The binder covers a largely helical surface of Csm2, a bacterial CRISPR type III-A associated protein, where leucine, isoleucine and phenylalanine side chains lie among acidic and basic ones. It is a 72-residue minibinder that meets this surface with three helices. All structures and outcomes described here are computational predictions, untested by experiment.

Target sequence: MDIQNQMGNIGSEVGRAIIAKREGNEERFEGALRRALDLFSATTEVLIEQKSPRAREVLRAKDQFLRLFFDGKFESDADNIDRYFYQFALAARSKK

Starting design: MTVEEVKEVLKEFAKEFLEKHGLSPRDFKKSKELVTKYAKENFKGLPEHDFIKDLIEKVLMELIDEEEAAEQ

Here is the predicted structure of the unmutated complex.
Amino acid sequence: MDIQNQMGNIGSEVGRAIIAKREGNEERFEGALRRALDLFSATTEVLIEQKSPRAREVLRAKDQFLRLFFDGKFESDADNIDRYFYQFALAARSKK
Amino acid sequence: MTVEEVKEVLKEFAKEFLEKHGLSPRDFKKSKELVTKYAKENFKGLPEHDFIKDLIEKVLMELIDEEEAAEQ
């Protein structure tokens, strides 16, 4: 499994969830949120099986993502979280 | 109830469950599956019920970190 490609896929769903939340589109928000969480889970399982220290980084990022919607952090943190995952996805796609 | 408060409740549950059943959080996929199943049976009324699996992932990583620290 290419972890950088999986982080790019996560970034796409995180961005979709943030946009849908801003638009008030609950159906798109729930879909993107669930898809992002599933991708986080699959990535985390692989990284832990490989004993990679990156598993902690991914889980920390997942926690920040969840707090956007459940701990009132959306207005303060959403742009930073979106930018973080977008930059990671760009790096994954630019690797040669 | 905040995400952090829910995680602390699940952490105590997971520690007891893993000890009782002789499971290690390092056996991550199996431990996540079993702890999640039993947590859903015991915590059906929690506001974050749909995200219990995701919170347990974080809990298990914290338990792994604690085991690694104790081994040093």
């Amino acid at each position: 499994m290419d972890i950088q490609n999986q982080m790019g896929n996560i970034g796409s769903e995180v961005g979709r969830a943030i946009i849908a939340k801003r638009e008030g589109n609950e159906e798109r928000f729930e879909g993107a949120l669930r898809r992002a969480l599933d991708l986080f889970s699959a990535t985390t399982e692989v990284l832990i099986e490989q004993k990679s220290p990156r598993a902690r980084e991914v889980l920390r990022a997942k926690d920040q993502f969840l707090r956007l919607f459940f701990d009132g952090k959306f207005e303060s943190d959403a742009d930073n979280i979106d930018r973080y995952f977008y930059q990671f996805a760009l790096a994954a796609r630019s690797k040669k | 109830m905040t995400v952090e408060e829910v995680k602390e409740v699940l952490k105590e549950f997971a520690k007891e469950f893993l000890e009782k059943h002789g499971l290690s959080p390092r056996d991550f996929k199996k431990s996540k599956e079993l702890v999640t199943k039993y947590a859903k049976e015991n915590f059906k009324g929690l506001p974050e019920h749909d995200f219990i699996k995701d919170l347990i992932e974080k809990v298990l990583m914290e338990l792994i970190d604690e085991e690694e620290a104790a081994e040093q």

The first mutant, F51N, replaces a phenylalanine in the binder's third helix that rests against the target's Leu33, Leu37 and Phe70. Predicted affinity decreases, and the starting design is retained. Asn51 cannot be placed reliably, but a small polar amide is probably a poor partner for this hydrophobic patch.

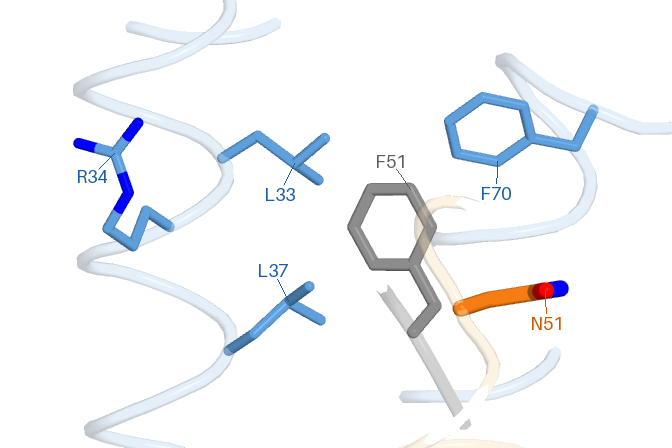
F51N beside target Leu33, Leu37 and Phe70, with the old side chain in gray, the new one in orange and target residues in blue. The close-ups each come from a single predicted structure, whose polar contacts are dashed; only those that persist from model to model count as bonds in the text.

E48L alters a binder loop residue, Glu48, that has no stable contact with the target. Predicted affinity increases greatly, making this mutant the best design so far. Leu48 lies against target Phe70, and binder Val3 gains contact with target Arg67. The likely benefit is that a nonpolar side chain can cover the aromatic ring, whereas a carboxylate prefers to stay in water.

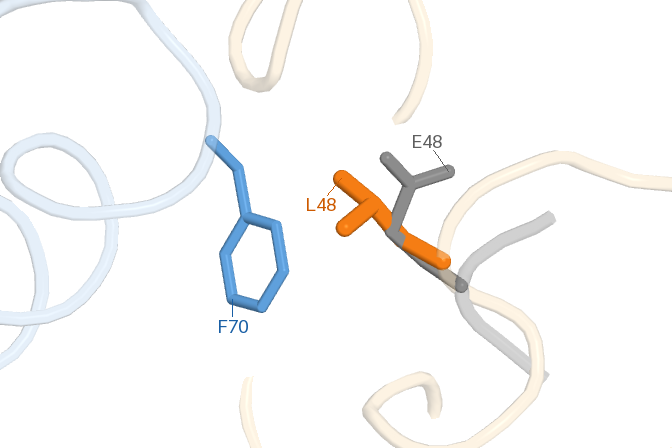
E48L beside target Phe70.

K32E/L48Y exchanges that leucine on target Phe70 for tyrosine and reverses the charge of Lys32, a second-helix residue paired with target Glu45. The mutant is far inferior by the score. Tyr48 still reaches Phe70, but Glu32 has no steady partner, and binder Lys29 pairs with Glu45 instead. Repulsion between the glutamates and the bulk of the tyrosine could both contribute.

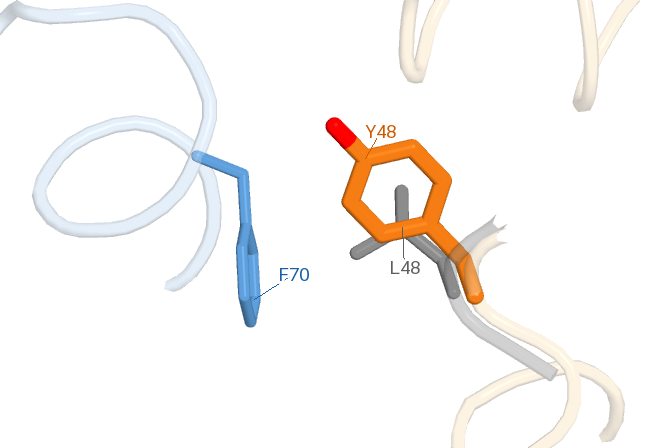
L48Y beside target Phe70.

In K7Q/F28W, the first helix gives up Lys7, which pairs with target Asp63 but sits near the like-charged Arg67. The second helix gives up Phe28, which lies on target Thr44, Glu45 and Ile48. Predicted affinity increases, and both replacements are carried forward. Trp28 covers the same residues, while Gln7 only grazes Asp63 and Arg67. A broader ring and relief of charge repulsion are both plausible causes, though neither is tested alone.

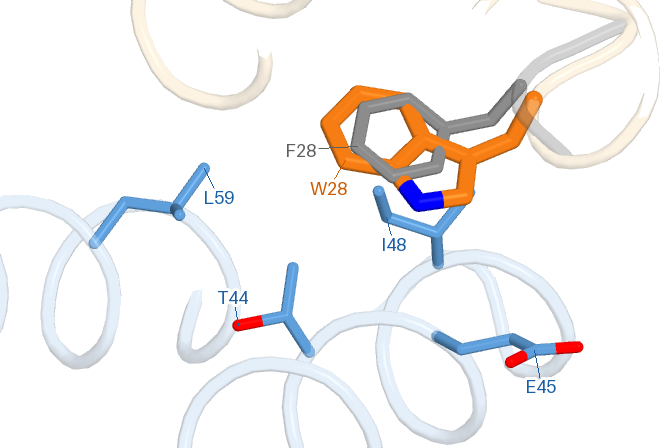
F28W with target Thr44, Glu45, Ile48 and Leu59.

V3R/D54L changes Val3, which touches target Arg67 and Asp71 from the first helix, and Asp54, which forms salt bridges from the third helix to target Arg34 and Lys62 and also contacts Leu37. A large decrease in predicted affinity follows. Arg3 pairs with target Asp63 and Asp71 but brings its positive charge close to Arg67. Leu54 lies against target Lys62, Asp63 and Leu66, contacts that may not repay the loss of the aspartate's salt bridges.

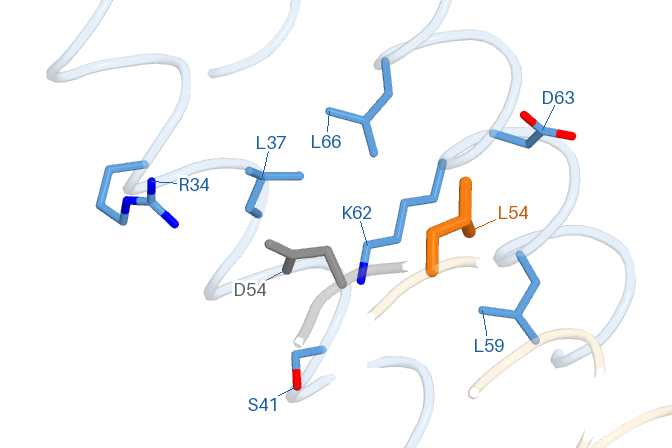
D54L among target Arg34, Leu37, Lys62, Asp63 and Leu66.

V3R/M61I combines the same replacement of Val3 with one at Met61, whose side chain extends from the third helix to target Ile48, Arg56 and Leu59. By the score, it is far inferior to the best design so far. Arg3 again sits near target Arg67, and Ile61 reaches only Leu59. The shorter, branched isoleucine probably cannot span the surface that methionine covers, although the arginine may share the blame.

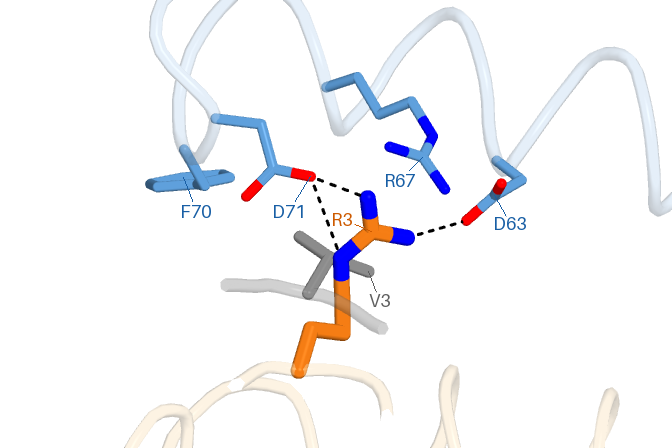
V3R with target Asp63, Arg67, Phe70 and Asp71.

F51M/I64L replaces the binder's ring on target Leu33, Leu37 and Phe70, together with Ile64, a third-helix residue that just brushes target Arg56. Predicted affinity decreases. Met51 keeps only Phe70, Leu64 makes no lasting contact, and the salt bridges from binder Lys53 to target Asp38 and from binder Asp54 to target Lys62 disappear. These indirect losses may matter as much as the reduced coverage of the patch.

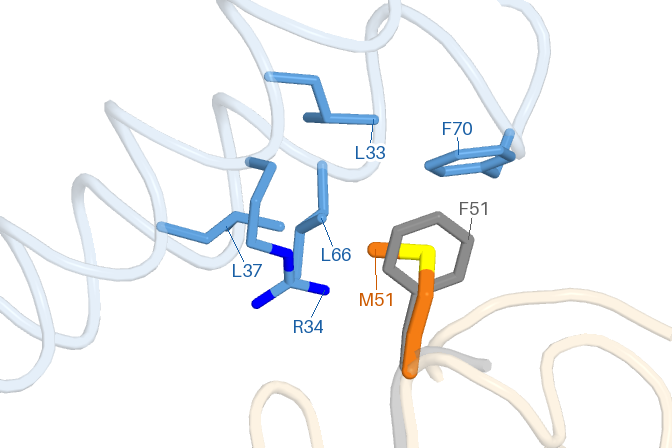
F51M with target Leu33, Leu37, Leu66 and Phe70.

The mutant Q7Y/D65F puts aromatic rings in place of binder Gln7, loosely adjacent to target Asp63 and Arg67, and Asp65, which pairs with target Arg56 from the third helix. Predicted affinity decreases sharply. Tyr7 finds no stable partner, Phe65 leans on Arg56, and the binder shifts on the target. The lost salt bridge is one possible cause, but the movement makes the effect hard to assign.

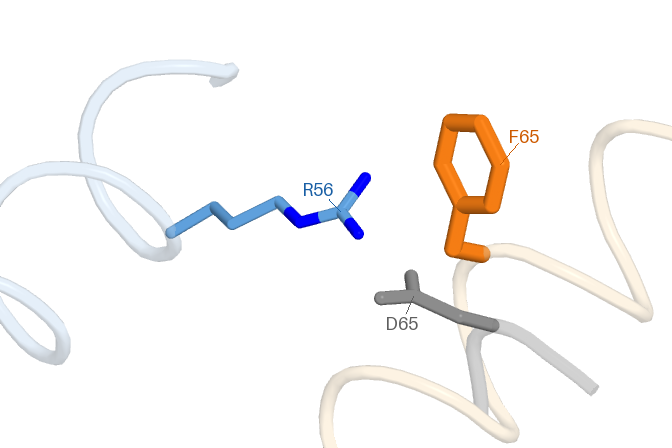
D65F beside target Arg56.

W28Y/L48Y introduces tyrosine for binder Trp28, which covers target Thr44, Glu45 and Ile48, and for binder Leu48, which lies on target Phe70. The result is inferior by the score. Tyr28 loses Thr44, while Tyr48 stays on Phe70 and adds a hydrogen bond to its backbone. That bond apparently fails to offset a smaller ring at one site or a bulkier, more polar residue at the other.

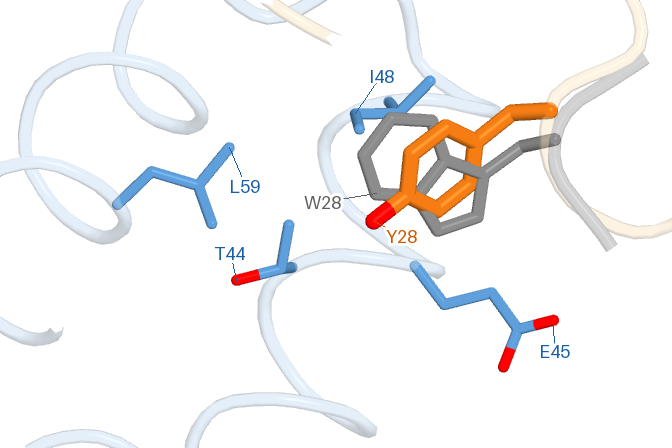
W28Y with target Thr44, Glu45, Ile48 and Leu59.

W28L/M61I changes two binder residues that share target Ile48, with Trp28 also touching Thr44 and Glu45, and Met61 also touching Arg56 and Leu59. Here predicted affinity decreases greatly. Leu28 retains only Ile48, and Ile61 holds Ile48 and Leu59 but loses Arg56. Both side chains have less reach than their predecessors, which probably leaves this region underfilled.

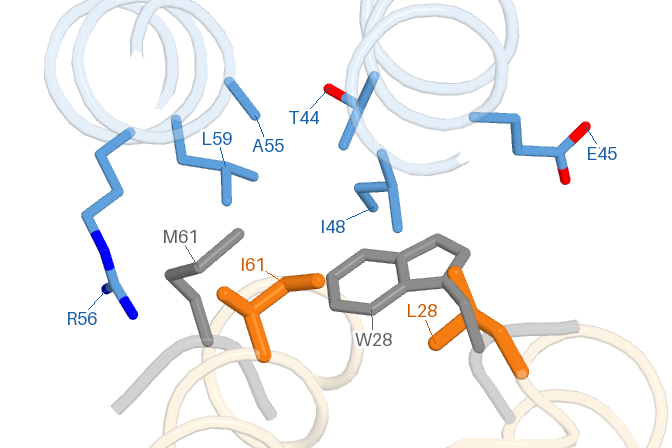
W28L and M61I around target Thr44, Glu45, Ile48, Arg56 and Leu59.

L48F alone replaces the binder's loop leucine that contacts target Phe70. This mutant is inferior by the score. Phe48 keeps the contact, and binder Gln7 even gains hydrogen bonds to target Asp63 and Arg67, so the contacts do not explain the result. Leucine may simply fit here better than a ring, a reading consistent with the tyrosine mutants.

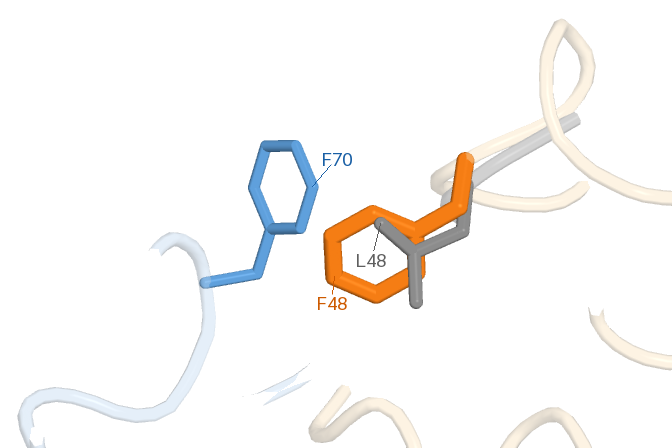
L48F beside target Phe70.

E57S shortens Glu57, a third-helix residue that hydrogen-bonds to target Ser41, touches Leu59 and forms a salt bridge with Lys62. The single replacement causes a large decrease in predicted affinity. Ser57 scarcely reaches Leu59 and Lys62, and binder Trp28 loses contact with target Thr44 and Glu45. Glutamate appears to supply both the length and the charge needed to link Ser41 and Lys62.

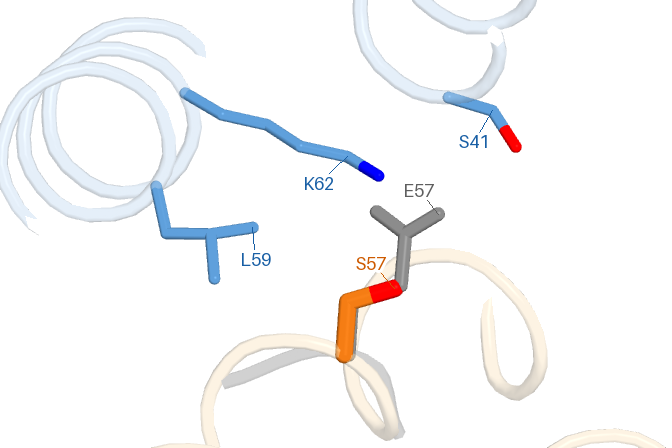
E57S with target Ser41, Leu59 and Lys62.

F51L/K58I replaces binder Phe51, on target Leu33, Leu37 and Phe70, and Lys58, a third-helix residue that pairs with target Asp63 but lies near Arg67. The mutant is superior by the score and becomes the best design so far. Leu51 touches only Phe70, Ile58 rests on target Lys62 and Asp63, and binder Val3 gains target Leu66 and Phe70. Less repulsion from Arg67 and closer packing of the first helix may account for the gain. Because Met51 also touches only Phe70, yet belongs to an inferior mutant, that contact alone cannot explain the outcome.

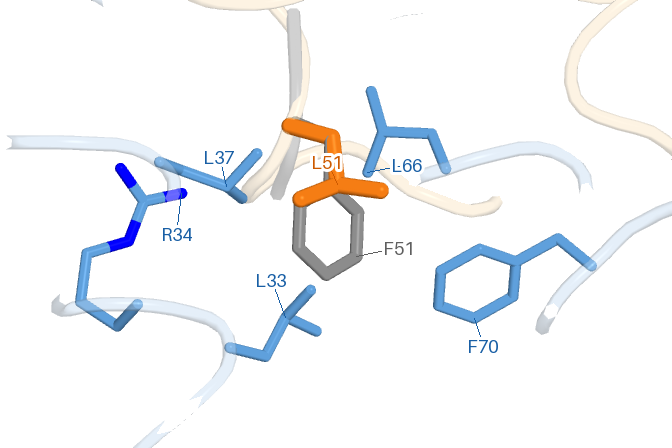
F51L with target Leu33, Leu37, Leu66 and Phe70.

K32N/K53T removes two binder lysines: Lys32, paired with target Glu45, and Lys53, which hydrogen-bonds to target Ser41 from the third helix and lies near Arg34. Predicted affinity is essentially unchanged, and the replacements are not kept. Asn32 hardly meets Glu45, Thr53 has no regular partner, and binder Asp65 gains a salt bridge to target Arg60. Either the lysines contribute little or the losses and gains cancel.

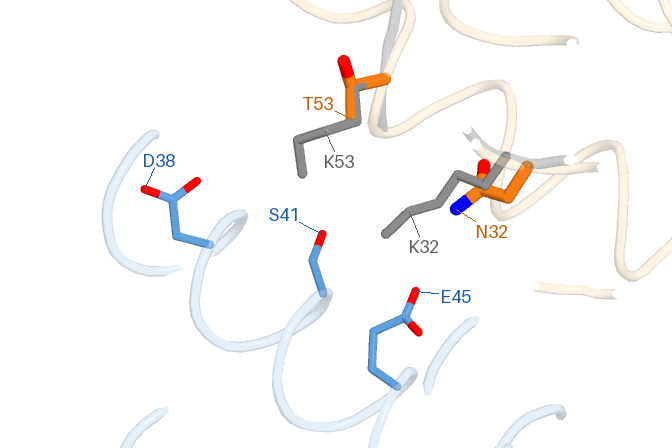
K32N and K53T with target Asp38, Ser41 and Glu45.

D50W/D65E changes two aspartates in the third helix, Asp50 with its backbone hydrogen bond to target Arg34, and Asp65 with its salt bridge to target Arg56. By the score it is about level with the best design so far, which is retained. Trp50 lies on target Leu33 and Phe70, while Glu65 touches Arg56 and pairs with Arg60. The new interactions seem to be worth about as much as the old.

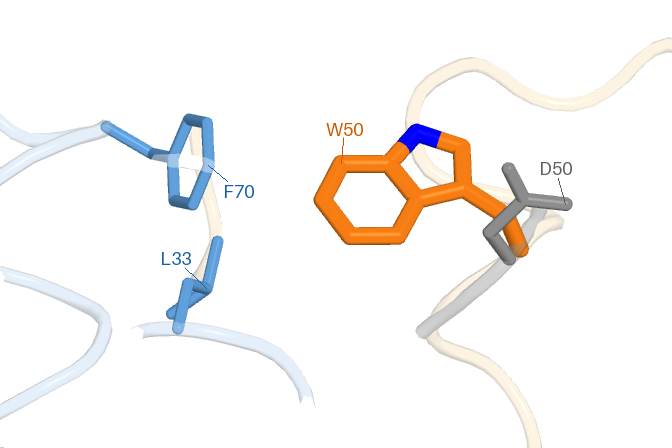
D50W with target Leu33 and Phe70.

K53Y replaces only binder Lys53, the hydrogen-bonding partner of target Ser41 and neighbor of Arg34. Predicted affinity stays about the same, and lysine is kept. Tyr53 makes only marginal contact with Ser41. The lost hydrogen bond may be balanced by the removal of a positive charge near Arg34.

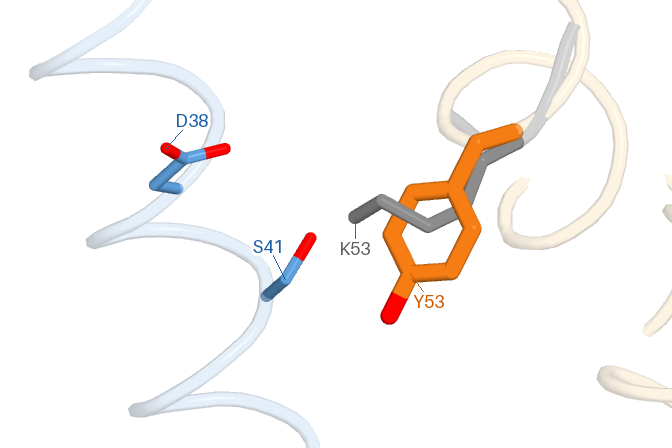
K53Y with target Asp38 and Ser41.

L48Y/D54R alters binder Leu48, on target Phe70, and reverses the charge of binder Asp54, which pairs with target Arg34 and Lys62. Predicted affinity decreases steeply. Tyr48 has no stable contact, and Arg54 lies along target Leu37, Leu66 and Phe70, with a backbone hydrogen bond to Lys62 but neither salt bridge. A positive residue between two basic ones is probably unfavorable, though the lost loop contact may also count.

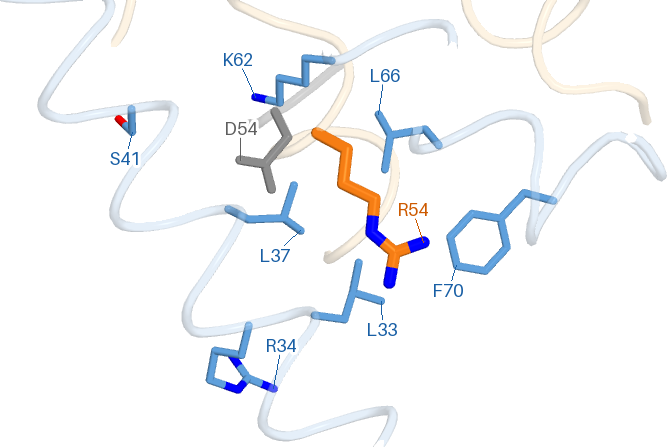
D54R among target Arg34, Leu37, Lys62, Leu66 and Phe70.

The best design overall carries K7Q/F28W/E48L/F51L/K58I. Its predicted affinity is far higher than that of the starting design, and its interface is modelled with confidence.

Final design: MTVEEVQEVLKEFAKEFLEKHGLSPRDWKKSKELVTKYAKENFKGLPLHDLIKDLIEIVLMELIDEEEAAEQ

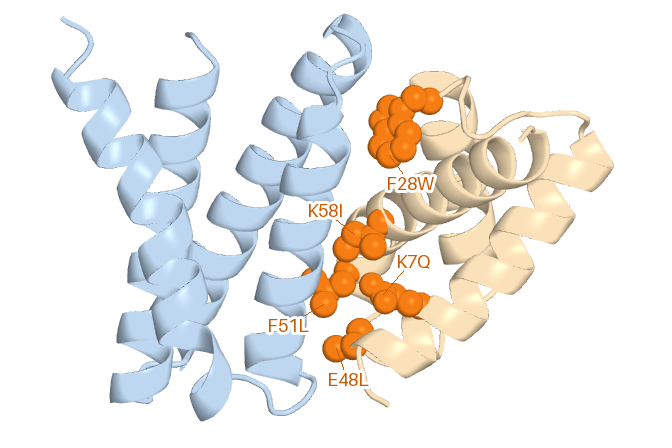
The final complex, with the target in pale blue, the binder in pale orange and side chains that differ from the start as orange spheres.

The predictions favor a binder that covers two hydrophobic regions of Csm2 and places acidic residues between them. At target Phe70, the preferred design uses leucines at binder positions 48 and 51, supported by Val3, and the benefit of Leu48 is the only one shown by a single replacement. At target Ile48 and Leu59, it uses the broad ring of Trp28 and the long, flexible Met61. In the middle, binder Glu57 links target Ser41 and Lys62, and binder Asp54 pairs with target Arg34 and Lys62. Near target Asp63 and Arg67, the neutral Gln7 and Ile58 appear preferable to lysines. The evidence for binder positions 3, 7, 28, 54, 58 and 61 comes from paired replacements and is therefore less certain.

The predictions argue against a short side chain at binder position 57, a small polar one at 51, and glutamate or an aromatic ring at 48. More tentatively, they disfavor shorter residues at 28 and 61, loss of the acid at 54 or 65, arginine at 3 and glutamate at 32. Positions 50 and 53 appear more tolerant, as does 32 when the replacement is neutral.